The binder covers a face of β-strands and neighbouring loops on its target, an SMI1/KNR4 family protein, where charged and nonpolar side chains lie side by side.

Target: MDRTIDLDQAAATIAERLPRWQALGLVAQPLTWRDEAAAWPRPLLTERSSVHDPDSVGLVLTGPNDTELHVVLFRGGWADIDFCADFDWGDYGSLPTPCLTSAAEFPDHLDRWVRRVWPSTA

Starting nanobody: QLQLVESGGGLVQPGGSLRLSCAASGFTFSDSKMAWVRQPHGKGLEYIATIWKNPSIAWYSDSVKGRFTISRDNAKNTLYLQMNSLKPEDTAMYYCAKTLGLFSSLHWIEYKGQGTQVTVSS

All structures and binding effects here are computational predictions, not experimental measurements. Each trial alters the reference, the best design so far, and only improvements carry forward. Numbering runs sequentially along each chain, without an antibody scheme. Residues belong to the binder unless introduced as the target's.

Problem 1. What verdict would you give p.Ser56Gly, p.Leu102Gly and p.Trp108Glu together?

Solution. Unfavourable; predicted binding falls sharply. Glu108 forms a salt bridge with target Arg34 but gives up tryptophan's packing against target Gly58, Leu59, Val60 and His70. Leu102's side-chain contacts also vanish, and the binder shifts. Lost nonpolar bulk is a likely cause, though no change is isolated.

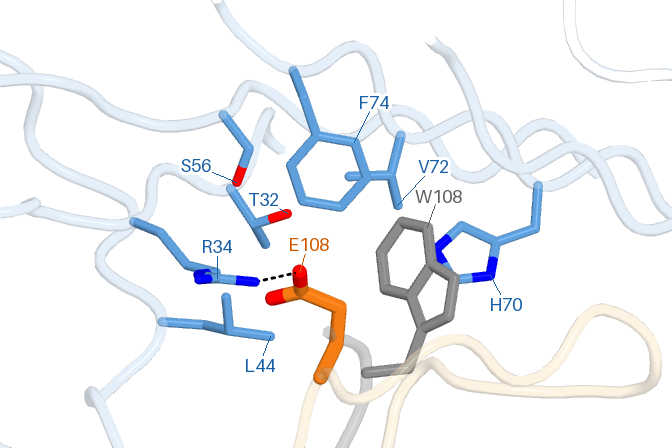
The p.Trp108Glu change, old side chain gray and new orange, with target residues including Arg34, His70 and Val72 in blue. Here and below, any dashes link polar atoms that lie close in one sampled model; a bond that most other predictions lack is treated as absent in the text.

Problem 2. If I introduce p.Ala58Gly, does binding go down?

Solution. Yes, it is predicted to drop. Either residue only grazes target Phe87, but Trp52 loses contact with target Glu68. Glycine's flexibility may loosen this region.

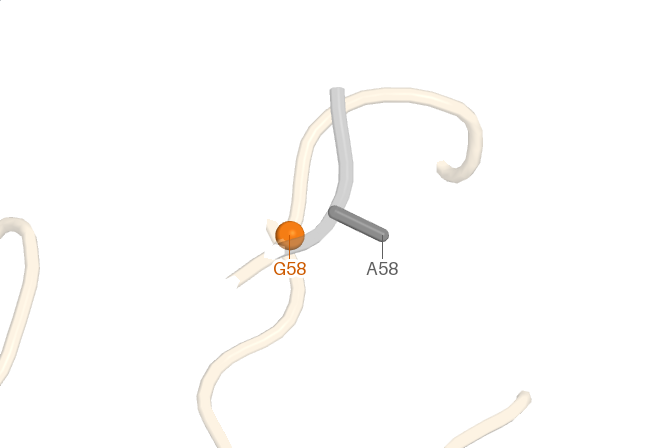
The p.Ala58Gly change, with no target residue near enough to draw.

Problem 3. Should I expect p.Phe103Val to leave binding intact, or change it?

Solution. Expect a change for the worse. Phenylalanine lies against target Asp82, Phe83, Tyr92 and Gly93, whereas valine reaches only the aspartate. It is probably too short for this patch.

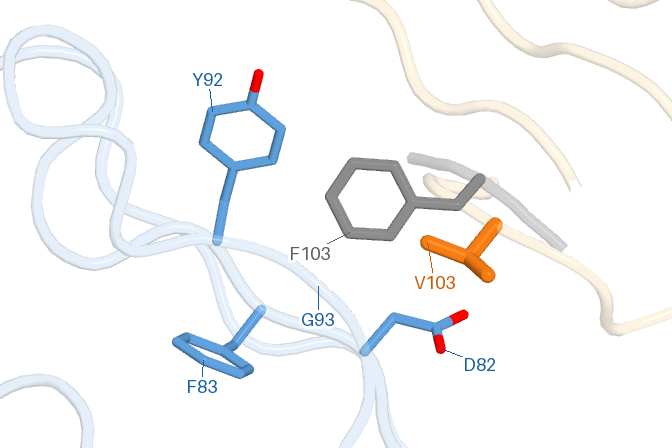
The p.Phe103Val change beside target Asp82, Phe83, Tyr92 and Gly93.

Problem 4. Would the p.Phe103His variant outcompete the reference?

Solution. No, it is predicted to lose. Histidine keeps target Asp82 and Gly93, hydrogen-bonding to the latter's backbone, but leaves target Phe83 and Tyr92. The polar bond apparently cannot replace that packing.

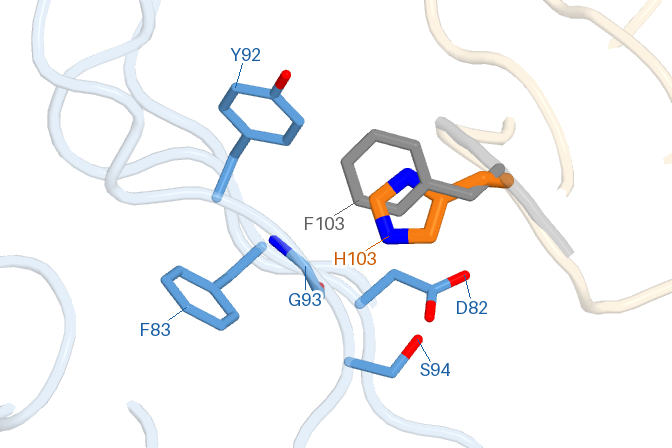
The p.Phe103His change beside target Asp82, Phe83, Tyr92 and Gly93.

Problem 5. Identify the impact of p.Trp52Phe on binding strength.

Solution. Computed binding strength decreases. Tryptophan rests on target Asp66, Glu68 and Cys84, while phenylalanine merely brushes the glutamate. The larger ring system seems necessary to span this surface.

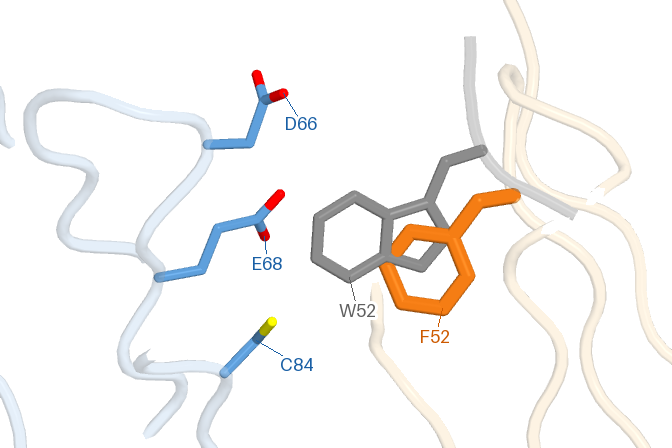
The p.Trp52Phe change beside target Asp66, Glu68 and Cys84.

Problem 6. Does p.Glu110Phe cost us anything in binding?

Solution. Yes, predicted binding weakens. Phenylalanine settles against target Leu44, which glutamate hardly reaches, but Trp52 loses its hold on target Asp66, Glu68 and Cys84. That loss may outweigh the local gain.

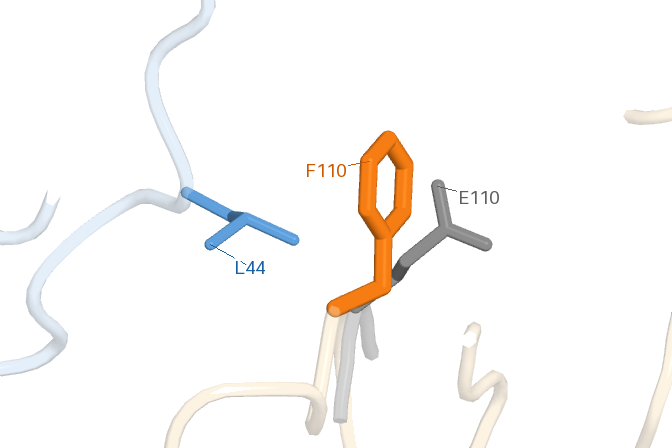
The p.Glu110Phe change beside target Leu44.

Problem 7. What verdict would you give p.Leu102Val?

Solution. Unfavourable; modelled binding goes down. Leucine fits against target Glu68, His70, Asp82 and Phe83, whereas valine makes no lasting contact. New contacts from Leu100 to target Val60 and His70 apparently cannot compensate for the shorter reach.

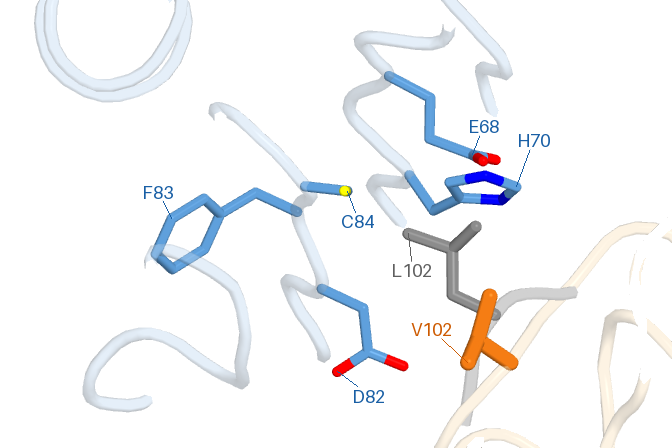
The p.Leu102Val change beside target Glu68, His70, Asp82 and Phe83.

Problem 8. If I introduce p.Lys33Arg, p.Gly101Leu and p.Trp108Val, does binding go down?

Solution. Yes, predicted binding drops steeply. The variant cannot be placed reliably on the target, so its contacts are unknown. Crowding near target His70 by Leu101, or losing Trp108's broad ring, could contribute, but this trial cannot separate the changes.

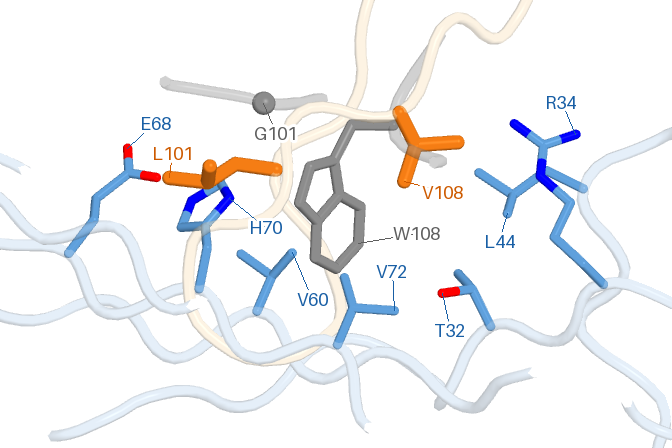
The p.Trp108Val and p.Gly101Leu changes overlaid on the reference's bound position, near target Val60, His70 and Val72.

Problem 9. Should I expect p.His107Tyr to leave binding intact, or change it?

Solution. Expect a change for the better, making this the new reference. Tyrosine retains histidine's contacts with target Thr32, Arg34, Leu44 and Val72. It trades a hydrogen bond to target Ser56 for bonds to the backbone of target Thr32 and Gly58, and also lies against that glycine. The longer, hydroxyl-tipped side chain probably fills the site better.

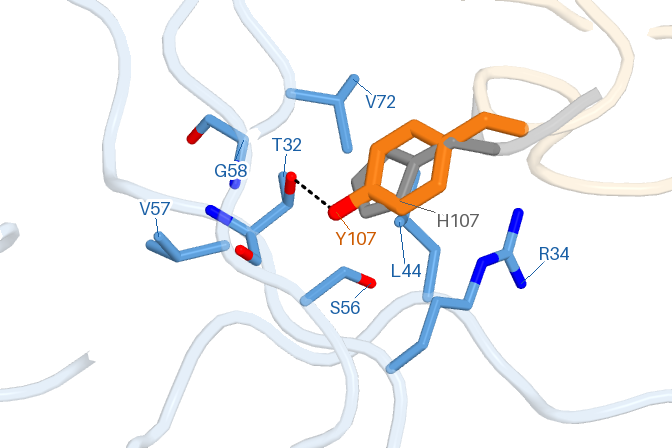
The p.His107Tyr change beside target Thr32, Arg34, Ser56 and Gly58.

Problem 10. Would the p.Tyr107Thr variant outcompete the reference?

Solution. No, it is predicted to lose heavily. Threonine gains a hydrogen bond to target Asp80 but forfeits those to target Thr32 and Gly58, along with much of the ring's packing. Reach and bulk again seem to matter here.

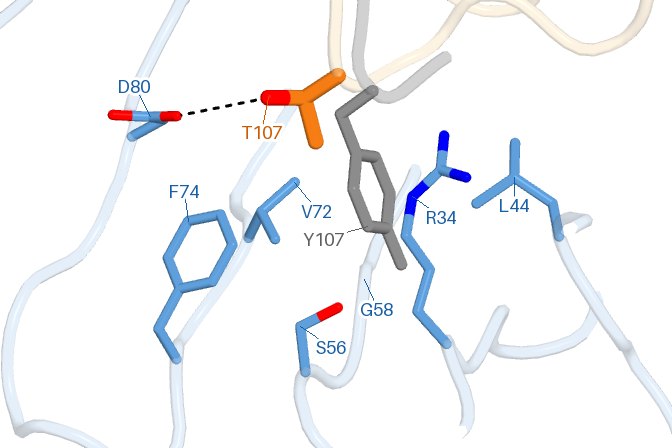
The p.Tyr107Thr change beside target Arg34, Gly58, Val72 and Asp80.

Problem 11. Identify the impact of p.Lys33Arg on binding strength.

Solution. Predicted binding strength increases, and Arg33 joins Tyr107 in the reference. The salt bridge to target Glu68 persists, while Trp59 now meets target Tyr92 and Leu100 meets target Leu44. Arginine's broader charged group may hold the bridge in a geometry that seats the binder better.

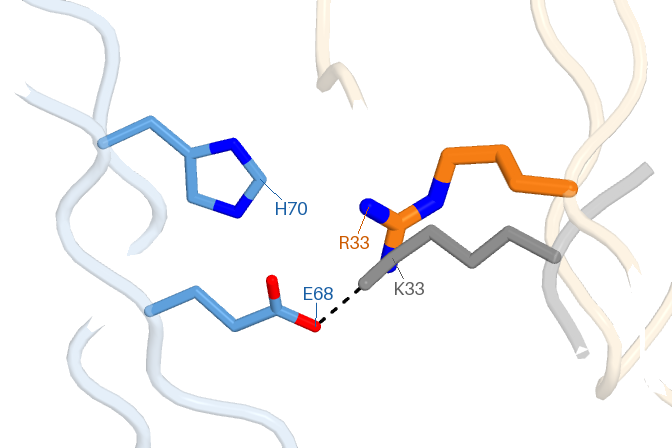
The p.Lys33Arg change beside target Glu68 and His70.

Problem 12. Does p.Phe103Ile cost us anything in binding?

Solution. No evident cost; computed binding roughly holds, and the reference stays. Isoleucine loses target Phe83 and Tyr92 but, unlike valine, keeps target Gly93 as well as Asp82. Nonpolar contact there may suffice.

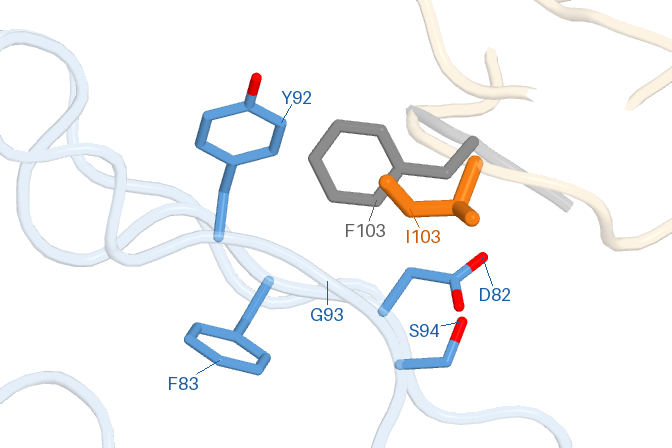
The p.Phe103Ile change beside target Asp82, Phe83, Tyr92 and Gly93.

Problem 13. What verdict would you give p.Gly101Tyr?

Solution. Unfavourable; predicted binding falls sharply. Glycine only skims target His70. Tyrosine presses against it and target Val60, but neighbouring Leu102 comes away from target Glu68 and His70. The added bulk may distort the binder's loop.

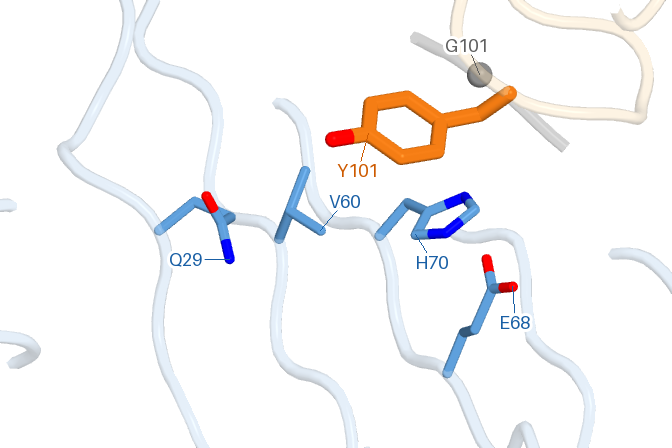
The p.Gly101Tyr change beside target Val60, Glu68 and His70.

Problem 14. If I introduce p.Ile57Arg, p.Ala58Lys and p.Phe103Ile, does binding go down?

Solution. Yes, modelled binding drops. Arg57 replaces packing against target Asp66 with a salt bridge, while Lys58, like alanine, scarcely reaches target Phe87. Position 103 loses target Asp82 and Phe83, and Trp52 loses target Asp66 and Cys84. These losses may outweigh the bridge, though no single change can be blamed.

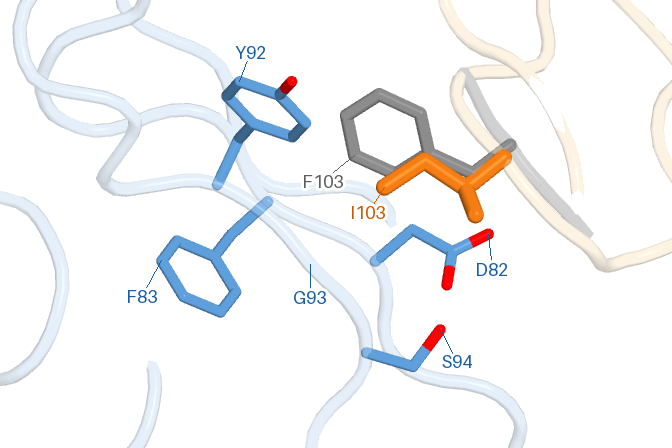
The p.Phe103Ile change beside target Asp82, Phe83, Tyr92 and Gly93.

Problem 15. Should I expect p.Phe103Leu to leave binding intact, or change it?

Solution. Expect it to remain about intact, so the reference stays. Like isoleucine alone, leucine keeps target Asp82 and Gly93 while losing target Phe83 and Tyr92. An aromatic ring appears dispensable.

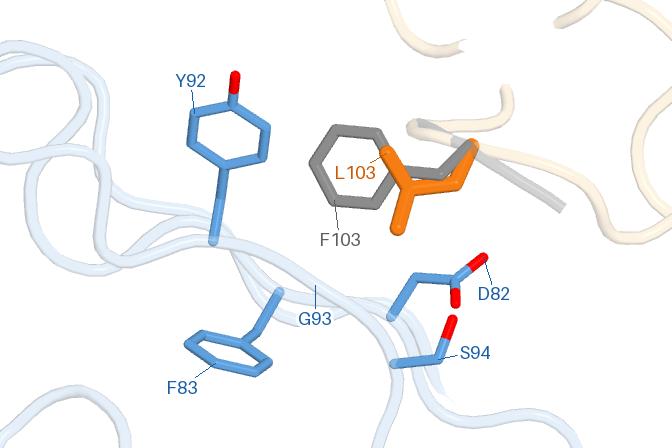
The p.Phe103Leu change beside target Asp82, Phe83, Tyr92 and Gly93.

Problem 16. Would a variant with p.Ser56Asn, p.Ile57Arg and p.Phe103Ile outcompete the reference?

Solution. Yes, it is predicted to, and it becomes the reference. Arg57 forms a salt bridge with target Asp66 and retains contact with target Phe87, which Trp52 now also reaches. Ile103 rests on target Asp82 and Gly93, while Asn56, like serine, stays peripheral. The charge pairing plausibly helps, but it also occurs in trial 14, so credit belongs to the combination.

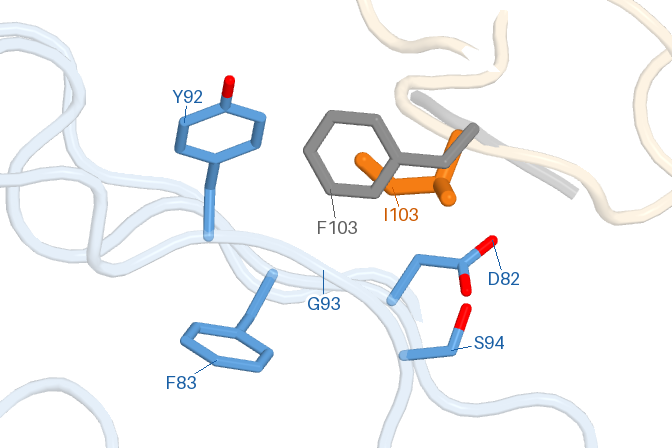
The p.Phe103Ile change beside target Asp82, Phe83, Tyr92 and Gly93.

Problem 17. Identify the impact of p.Ile103Phe on binding strength.

Solution. Computed binding strength decreases. Phenylalanine regains target Tyr92, but Leu45 and Leu106 lose contacts with target Trp40, and Trp52 leaves target Cys84. Since the same alternatives are about level in trial 12, the preference seems to depend on the changes at positions 56 and 57.

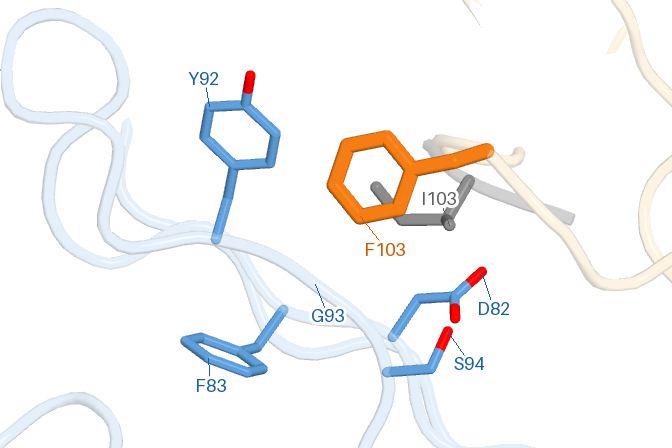
The p.Ile103Phe change beside target Asp82, Phe83, Tyr92 and Gly93.

Problem 18. Do p.Ala58Phe, p.Ile103His and p.Trp108Tyr together cost us anything in binding?

Solution. Yes, a large loss is predicted. Tyr108 hydrogen-bonds to the backbone of target Leu59 and Val71 but lacks tryptophan's packing against target Leu44 and Gly58. His103 adds a bond to target Gly93's backbone, Phe58 makes little contact, and contacts with target Trp40 are lost. Reduced packing may be responsible, but each change's share is unresolved.

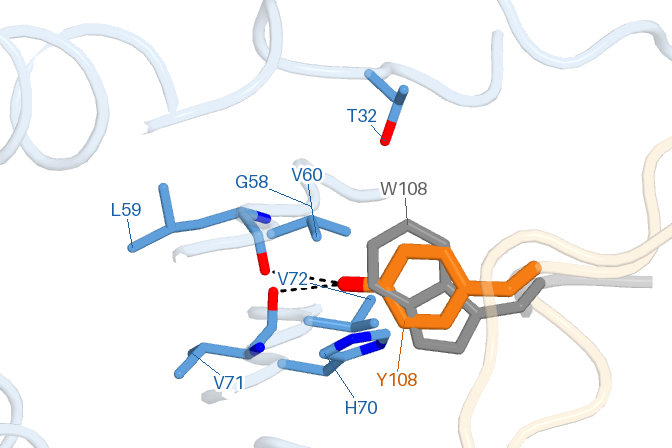
The p.Trp108Tyr change beside target Gly58, Leu59, Val60 and Val71.

The best design comes from trial 16. It carries p.Lys33Arg, p.Ser56Asn, p.Ile57Arg, p.Phe103Ile and p.His107Tyr, has a confidently modelled interface, and is predicted to bind far better than the starting nanobody.

Final design: QLQLVESGGGLVQPGGSLRLSCAASGFTFSDSRMAWVRQPHGKGLEYIATIWKNPNRAWYSDSVKGRFTISRDNAKNTLYLQMNSLKPEDTAMYYCAKTLGLISSLYWIEYKGQGTQVTVSS

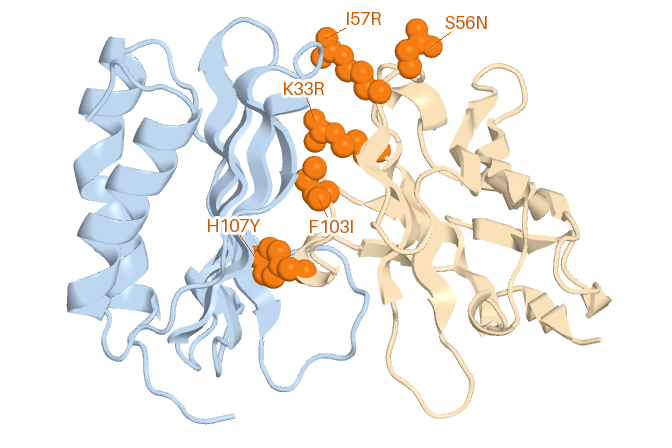
The final complex, target pale blue and binder pale orange, with side chains that differ from the start as orange spheres.

Against this target, the predictions favour a long binder loop fitted closely to the strands. That means tyrosine at 107 for both packing and bonds to the target backbone, leucine at 102 for reach, and glycine at 101. Trp108 covers target Val60, His70 and Val72 and seems worth keeping, although it is never changed alone. Position 103 suits a nonpolar side chain larger than valine, with isoleucine preferred over phenylalanine in the final setting. Leu45, Leu106 and residues 109 to 112 add contact with the target loop from Trp40 to Leu44.

The predictions also favour tryptophan's broad ring at 52, arginine at 33 opposite target Glu68 and, in combination with Asn56 and Ile103, arginine at 57 opposite target Asp66. They argue against shrinking positions 52, 102 or 107, adding bulky rings at 101 or 110, and placing glycine at 58. A new hydrogen bond or salt bridge generally looks a poor trade when it costs broad packing.